# Reading a minibinder's interface with peroxiredoxin

The target is peroxiredoxin: MTDFQFELHGEWKGSWDGEGQIQTNGLHTTISVDSSMSGRGTGTNPDELLISALASCYMITLGIRLKKEAIAYDHIEIRTEALVTKKGGLHVEKVTHFPIIYLSVPLTNLLQEHLIVCIHKAEQDCVIAKAVKGNVQIVIDPKFVAGN

The starting minibinder: SKKERLKRIARELKKLTRKHKKEAKGLKDKKLRRRYIKALENFIKAKNKKELEKHAVGIIRLVSDVIDESEFENPEIADGARKLAKAMIEGLAQ

A model of the two together, with the target as the first chain:
């Protein structure tokens, strides 16, 4: 059995108002400090990258879990918010996922019970959530849209 | 009538549950096995719609753990759990 390895290359110039870039096999983007934090505001920033990793991981693990438990669904949409606080320096305090599961079948009470279990199992399965466990609170606020 | 339809559905679901109970005896985790078999037995004993729904919930809340425990070494148990949960959800939906 082999471990998995991922690699990133990057470049940075300047200070708070600086700009840089990062690239991986699947990502190529400009980075800077967000304009709301008095940065350049070009490209993306570390806070957006963190919640992108958390949200994409969550959607993937949720889809895998639903398939694994034979729940028919059409697709998943997500909105994700991060709360960054200043207590003792900047700190990502909480990340909230608002997934919407569009179902392929009618929503019944028993199906909803099953979905709630899957929602929490998916959070437990997410490797990125595991990486931040104990430092970042993760909250899931799901919505289910019935199918026909 | 709705009463006759429920009785037929309940009989069919209990038949599936009894079959799955035999398979579930193969679960390796003793604590999960005990909990799951008891949940399956409670559903088999259910006398009315309220009890059927209550005990179906009890089974559904364990299905994820049963699948995770069995999917690689005892895939028939995992498959049985998926099929039973689906049948309960569909059959007991109003």
């Amino acid at each position: 059995m082999t471990d998995f390895q991922f690699e990133l290359h990057g470049e940075w110039k300047g200070s708070w108002d600086g700009e840089g870039q990062i690239q991986t096999n699947g990502l190529h983007t400009t980075i800077s400090v967000d304009s709301s934090m008095s940065g350049r505001g070009t490209g993306t920033n570390p806070d957006e990258l963190l919640i992108s990793a958390l949200a994409s991981c969550y959607m993937i693990t949720l889809g895998i879990r639903l398939k694994k438990e034979a729940i028919a669904y059409d697709h998943i949409e997500i909105r994700t918010e991060a709360l960054v606080t200043k207590k003792g320096g900047l700190h990502v305090e909480k990340v909230t996922h608002f997934p919407i599961i569009y179902l392929s079948v009618p929503l019944t009470n028993l199906l909803q019970e099953h979905l709630i279990v899957c929602i929490h199992k998916a959070e437990q399965d997410c490797v990125i959530a595991k990486a931040v466990k104990g430092n970042v609170q993760i909250v899931i606020d799901p919505k289910f849209v019935a199918g026909n | 009538s709705k009463k006759e339809r429920l009785k037929r559905i309940a009989r069919e679901l209990k038949k599936l549950t009894r079959k799955h109970k035999k398979e579930a005896k193969g679960l390796k985790d003793k604590k999960l096995r005990r909990r799951y078999i008891k949940a399956l037995e409670n559903f088999i004993k259910a006398k009315n719609k309220k009890e059927l729904e209550k005990h179906a919930v009890g089974i559904i809340r364990l299905v994820s753990d049963v699948i995770d425990e069995s999917e690689f070494e005892n895939p028939e148990i995992a498959d049985g759990a998926r099929k039973l949960a689906k049948a309960m959800i569909e059959g007991l939906a109003q």

All structures and binding outcomes here come from computation, not measurement.

## Target K68 and the patch around H114

Q: Is the target predicted to be bound less tightly after the binder changes D29N and E71D?

A: No, about as tightly, so the starting design remains the reference. Loop position 29 has no steady target contact either way. On binder helix 3, E71 forms a salt bridge with target K68, whereas the shorter D71 keeps the charge but only grazes that lysine.

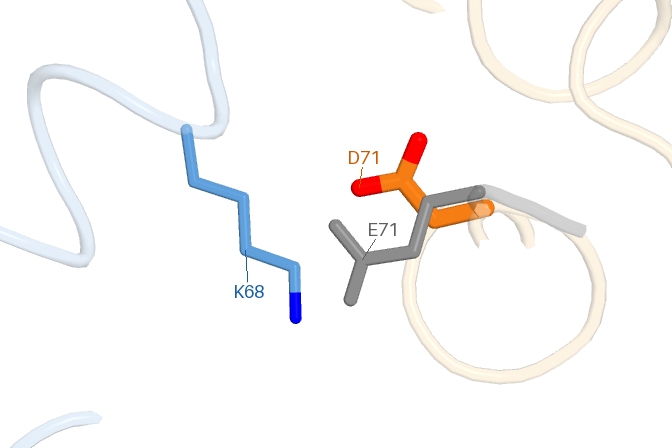
E71D beside target K68, with the old side chain in gray, the new one in orange and the target in blue. Only one of the repeated predictions is pictured each time, with dashes for its possible hydrogen bonds; the text goes by what most predictions agree on, which may be fewer bonds.

Q: Would you expect I89E to loosen the binder's hold?

A: No, the predicted hold is much tighter, and this variant becomes the reference. On helix 4, I89 rests against target L110, L111 and H114. E89 keeps those contacts and adds a hydrogen bond to H114 and a backbone hydrogen bond with target T108. Glutamate probably suits this spot because its carbon stem can lie against leucines while its tip meets a polar partner. Among other shifts, binder D68 loses its salt bridge to target K121.

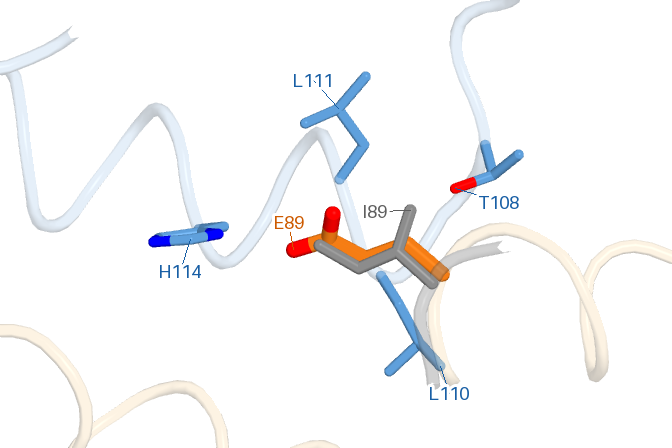
I89E with target T108, L110, L111 and H114.

Q: True or false: with D65F and D68P, the binder is predicted to bind less well than the reference.

A: True, far less well, and no reliable pose emerges. In the reference, these helix 3 aspartates form salt bridges, D65 with target K121 and D68 with target R65 and K68. Both charges disappear, and proline may also distort the helix, so neither change can be singled out.

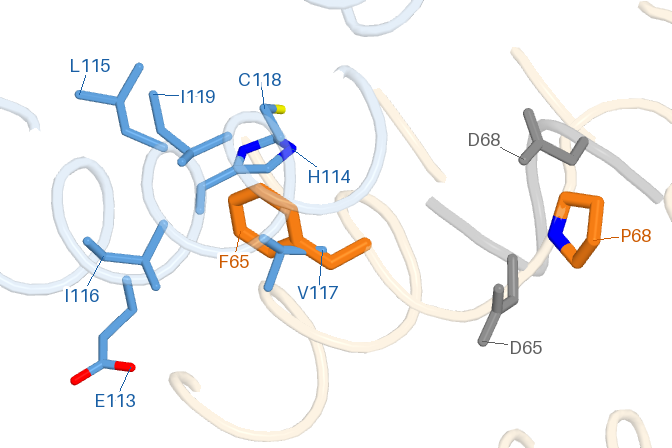
D65F and D68P, overlaid on the earlier design's pose, with target E113 through I119.

Q: Does E71I affect how the binder is predicted to bind?

A: It seems to: binding weakens. Binder E71 both lies against target K68 and pairs with its charge. Isoleucine keeps the touch but loses the salt bridge, suggesting that a negative charge is useful here.

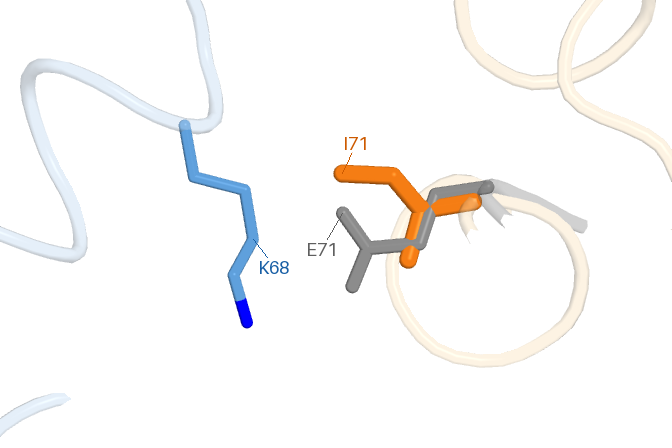
E71I next to target K68.

Q: Where does the variant with E71D and E89F stand against the reference in predicted binding?

A: Far behind, with no dependable pose. Phenylalanine is bulky and cannot reproduce binder E89's side-chain hydrogen bonding at the target H114 patch. Since E71D was tolerated earlier, E89F is the likelier cause, though it is not tested alone.

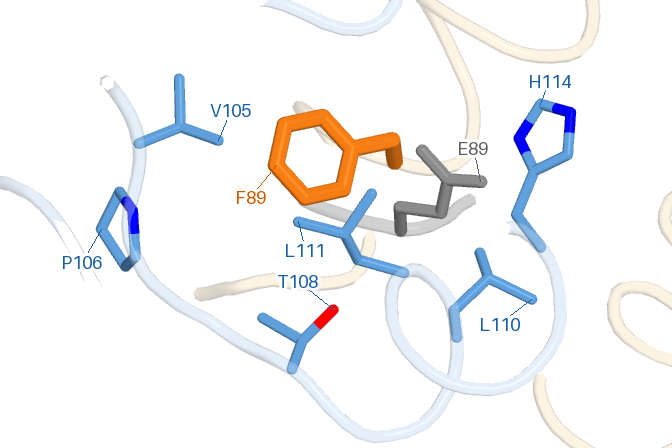
E89F with target V105, P106, T108, L110, L111 and H114.

## Helix 3 across the target's charges

Q: Do R61E and D68H make the modelled association less stable?

A: Yes, much less stable. Binder R61 forms a salt bridge with target E113, while E61 puts like charges side by side. H68 only brushes target R65 and K68, both of which D68 pairs with. Either disruption could account for the drop.

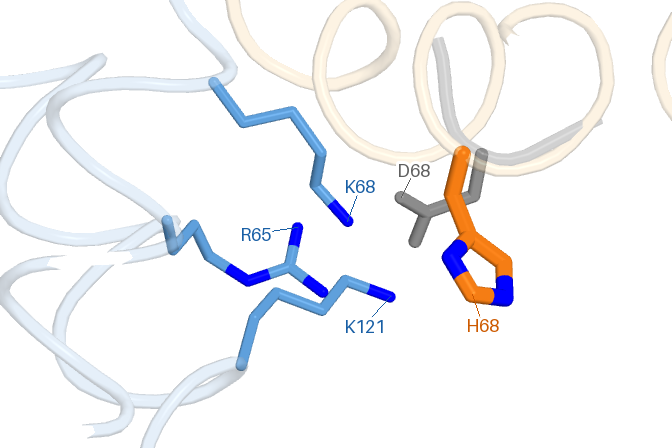
D68H with target R65, K68 and K121.

Q: Is the target predicted to be bound less tightly after R61K and S64T?

A: Yes, far less tightly, and the binder cannot be placed with confidence. In the reference, R61 pairs with target E113, and S64 hydrogen-bonds to target E69 while touching target K121. Both changes look mild, but lysine has less reach than arginine, and threonine's extra methyl might crowd a snug site. Their effects cannot be separated.

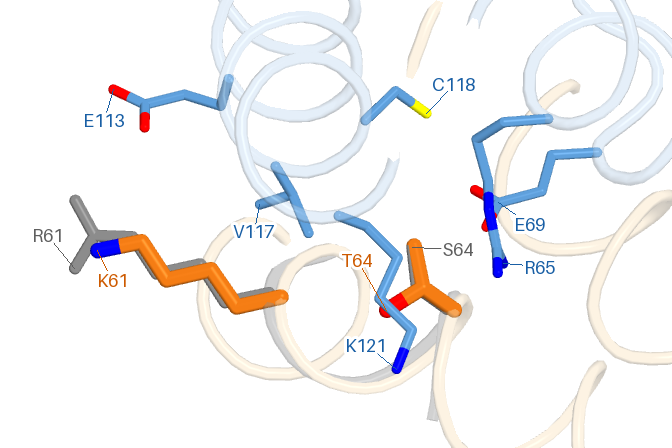
S64T and R61K with target R65, E69, E113, V117, C118 and K121.

## Around target L110

Q: Would you expect L92F to loosen the binder's hold?

A: No, the predicted hold is essentially unchanged, and the reference keeps L92. Either side chain leans on target L110 from helix 4. Binder V57 gains contact with L110, while binder A93 loses contact with target T108. The larger ring seems to fit without adding much.

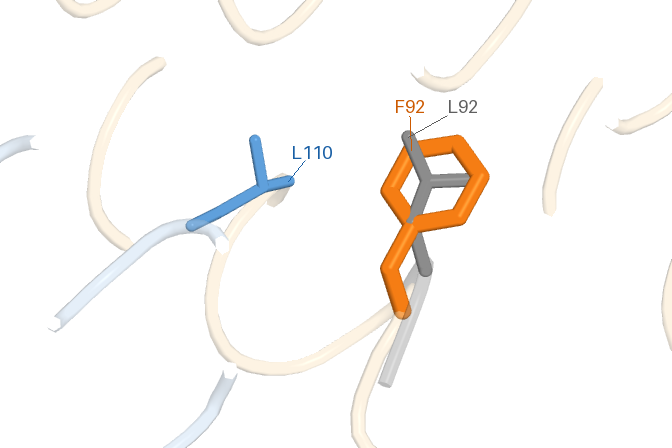
L92F beside target L110.

Q: True or false: with A56I, the binder is predicted to bind less well than the reference.

A: True, by a wide margin. This helix 3 position touches target L110 before and after, and binder I60 now does too. However, binder L92 loses L110, and E89 loses its backbone hydrogen bond with target T108. The added bulk may wedge helix 4 away from the target.

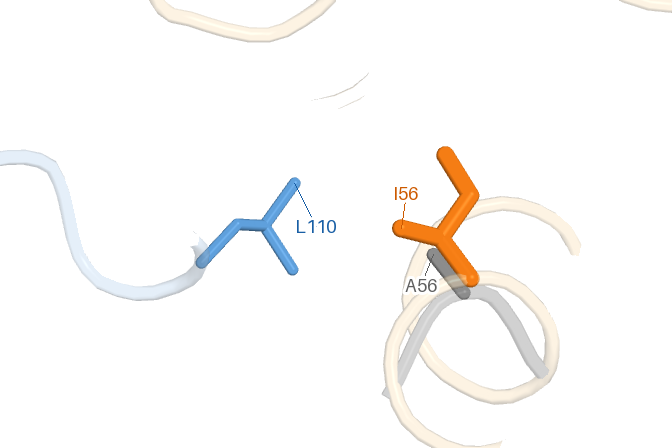
A56I against target L110.

Q: Do V57K and E73T affect predicted binding?

A: They seem to: binding improves, and both enter the reference. On helix 3, V57 touches target E113, while the longer K57 reaches L110 as well. A positive charge near E113 may help, though no salt bridge appears. Binder position 73 makes no steady target contact before or after, but the credit cannot go to either change alone.

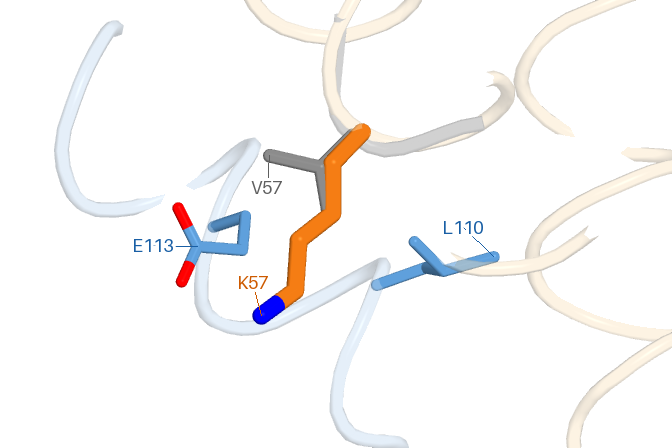
V57K with target L110 and E113.

## Along the length of helix 3

Q: Where does the variant with E53D and G58A stand in predicted binding?

A: Level with the reference, which stays as it is. Binder position 53 only skims target L110 with either acid, and position 58 has no lasting target contact as glycine or alanine.

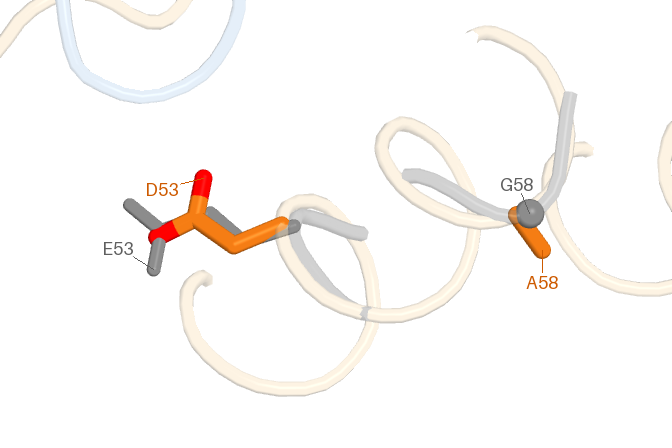
E53D and G58A, with no target residue near enough to draw.

Q: Do R61V and E71K make the modelled association less stable?

A: Yes, stability falls. V61 touches target V117 instead of pairing with target E113, which binder K57 now takes as a salt-bridge partner. K71 still lies against target K68, but a like charge replaces the salt bridge. That reversal is a plausible cause, although R61V may contribute.

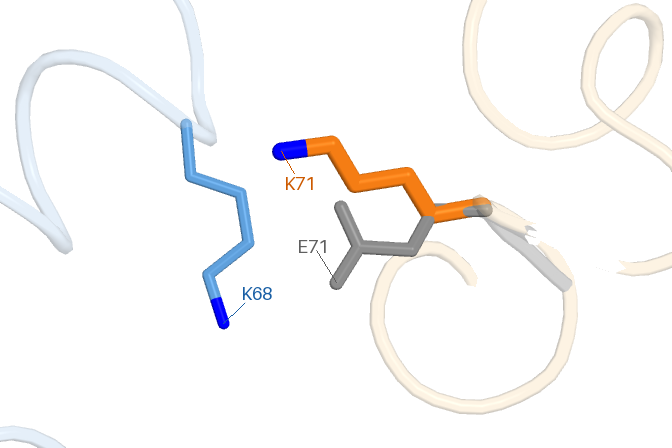
E71K next to target K68.

Q: Is the target predicted to be bound less tightly after E53D alone?

A: No, about equally tightly, and the reference keeps E53. Both side chains make only glancing contact with target L110, so shortening this one appears to matter little.

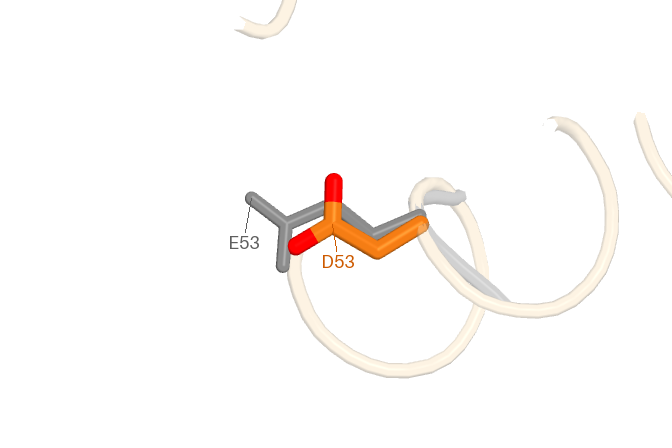
E53D, with no target residue within drawing distance.

Q: Would you expect E71I to loosen the hold of the present reference, which carries K57 and T73?

A: Yes, the predicted hold loosens greatly, and no trustworthy pose is found. Isoleucine again removes the charge that pairs with target K68. The contacts do not explain why the penalty is larger this time.

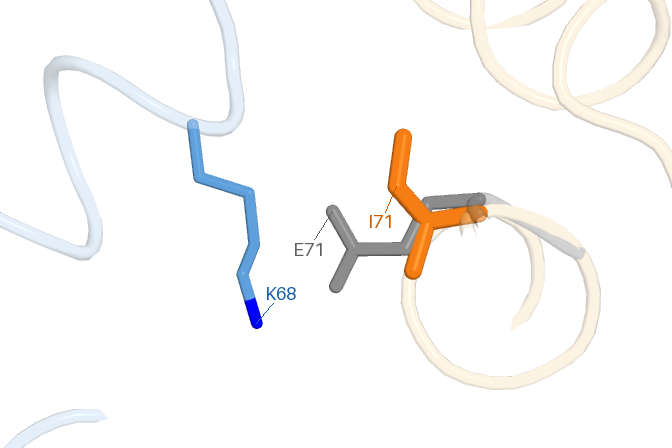
E71I, superimposed on the earlier design's pose, with target K68.

## Near target A70, K68 and E113

Q: True or false: with F72G and K86I, the binder is predicted to bind less well than the reference.

A: False; it binds far better, and both changes carry forward. Position 72 on helix 3 has no steady target contact in either form. On helix 4, K86 has none either, and I86 just grazes target A70. So little new contact does not explain the gain. The pair might alter how the binder's helices settle, but neither change is isolated.

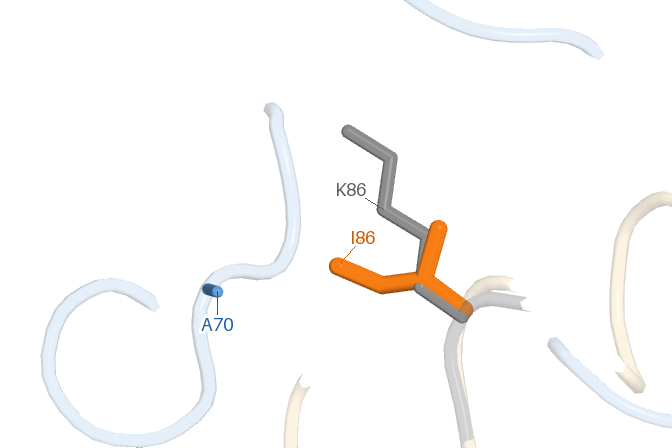
K86I near target A70.

Q: Does E71W affect predicted binding?

A: It seems to: binding weakens sharply. Tryptophan still rests on target K68, but the salt bridge is gone. As with isoleucine, nonpolar contact appears to be a poor substitute for an acid.

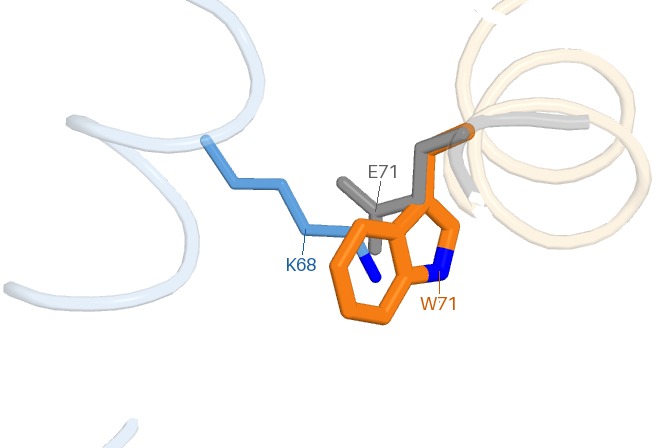
E71W against target K68.

Q: Where does the R61H variant stand in predicted binding?

A: Level with the reference, so R61 is retained. H61 hydrogen-bonds to target E113 in place of arginine's salt bridge. Binder K57 leaves target L110 and forms its own salt bridge with E113, which may compensate.

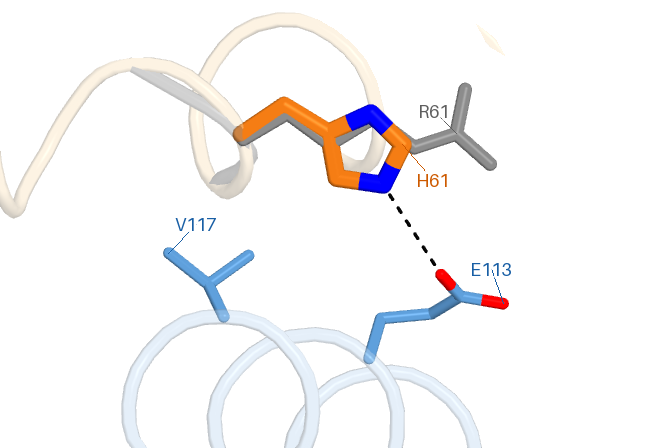
R61H with target E113 and V117.

Q: Does D68M make the modelled association less stable?

A: Yes, far less stable. Methionine touches target R65 and K68 but cannot form aspartate's salt bridges with them. Binder S64 also loses contact with target K121, binder I67 loses target K68, and binder K57 trades target L110 for a salt bridge with E113. This single change suggests that D68's charge anchors this stretch of helix 3.

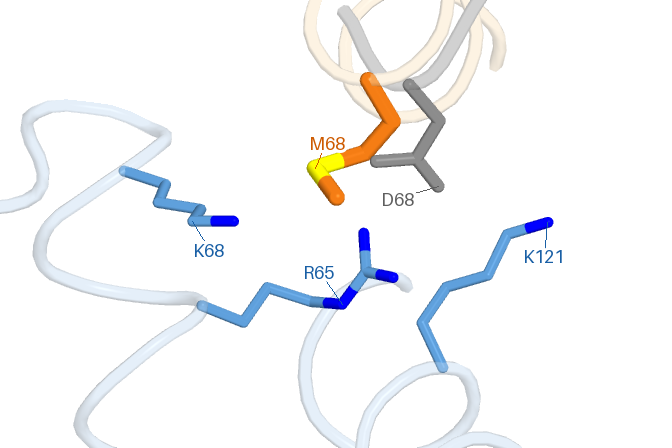
D68M with target R65, K68 and K121.

## What this target wants

The best design carries V57K, F72G, E73T, K86I and I89E. It is predicted to bind far better than the start, with a confidently modelled interface.

Its sequence: SKKERLKRIARELKKLTRKHKKEAKGLKDKKLRRRYIKALENFIKAKNKKELEKHAKGIIRLVSDVIDESEGTNPEIADGARKLAIAMEEGLAQ

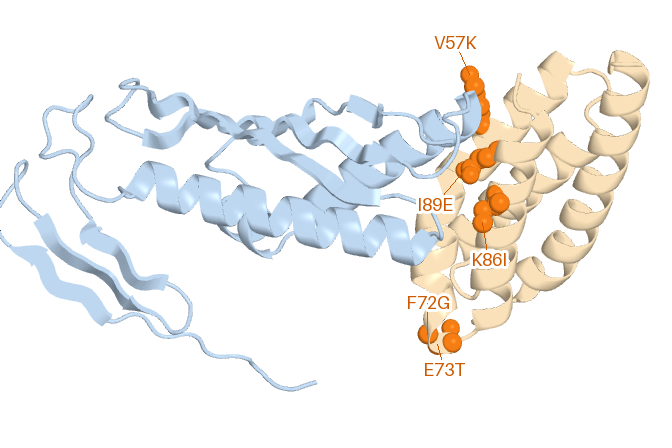
The final complex, with the target in pale blue, the binder in pale orange and the side chains that differ from the start as orange spheres.

The predictions favor acids facing the target's basic residues. Binder D68 pairs with target R65 and K68, E71 with K68, and D65 with K121, though D65 is never changed alone. Between them, binder S64 hydrogen-bonds to target E69, while binder I67 and R82 lie against target K68 and E69.

Around target L110 and H114, the predictions favor close packing with a polar partner for the histidine. Glutamate at binder position 89 gives the clearest single gain. Position 56 does better small, while 92 accepts leucine or phenylalanine. Facing target E113, binder position 61 works as arginine, or as histidine with K57 alongside. K57, T73, G72 and I86 arrive in pairs, so their individual value is unknown.

The computed results argue against replacing the acids at binder positions 68 and 71 with nonpolar side chains, and against adding bulk at 56. With less certainty, they also warn against an aromatic ring at 89 and against placing like charges opposite target E113 or K68.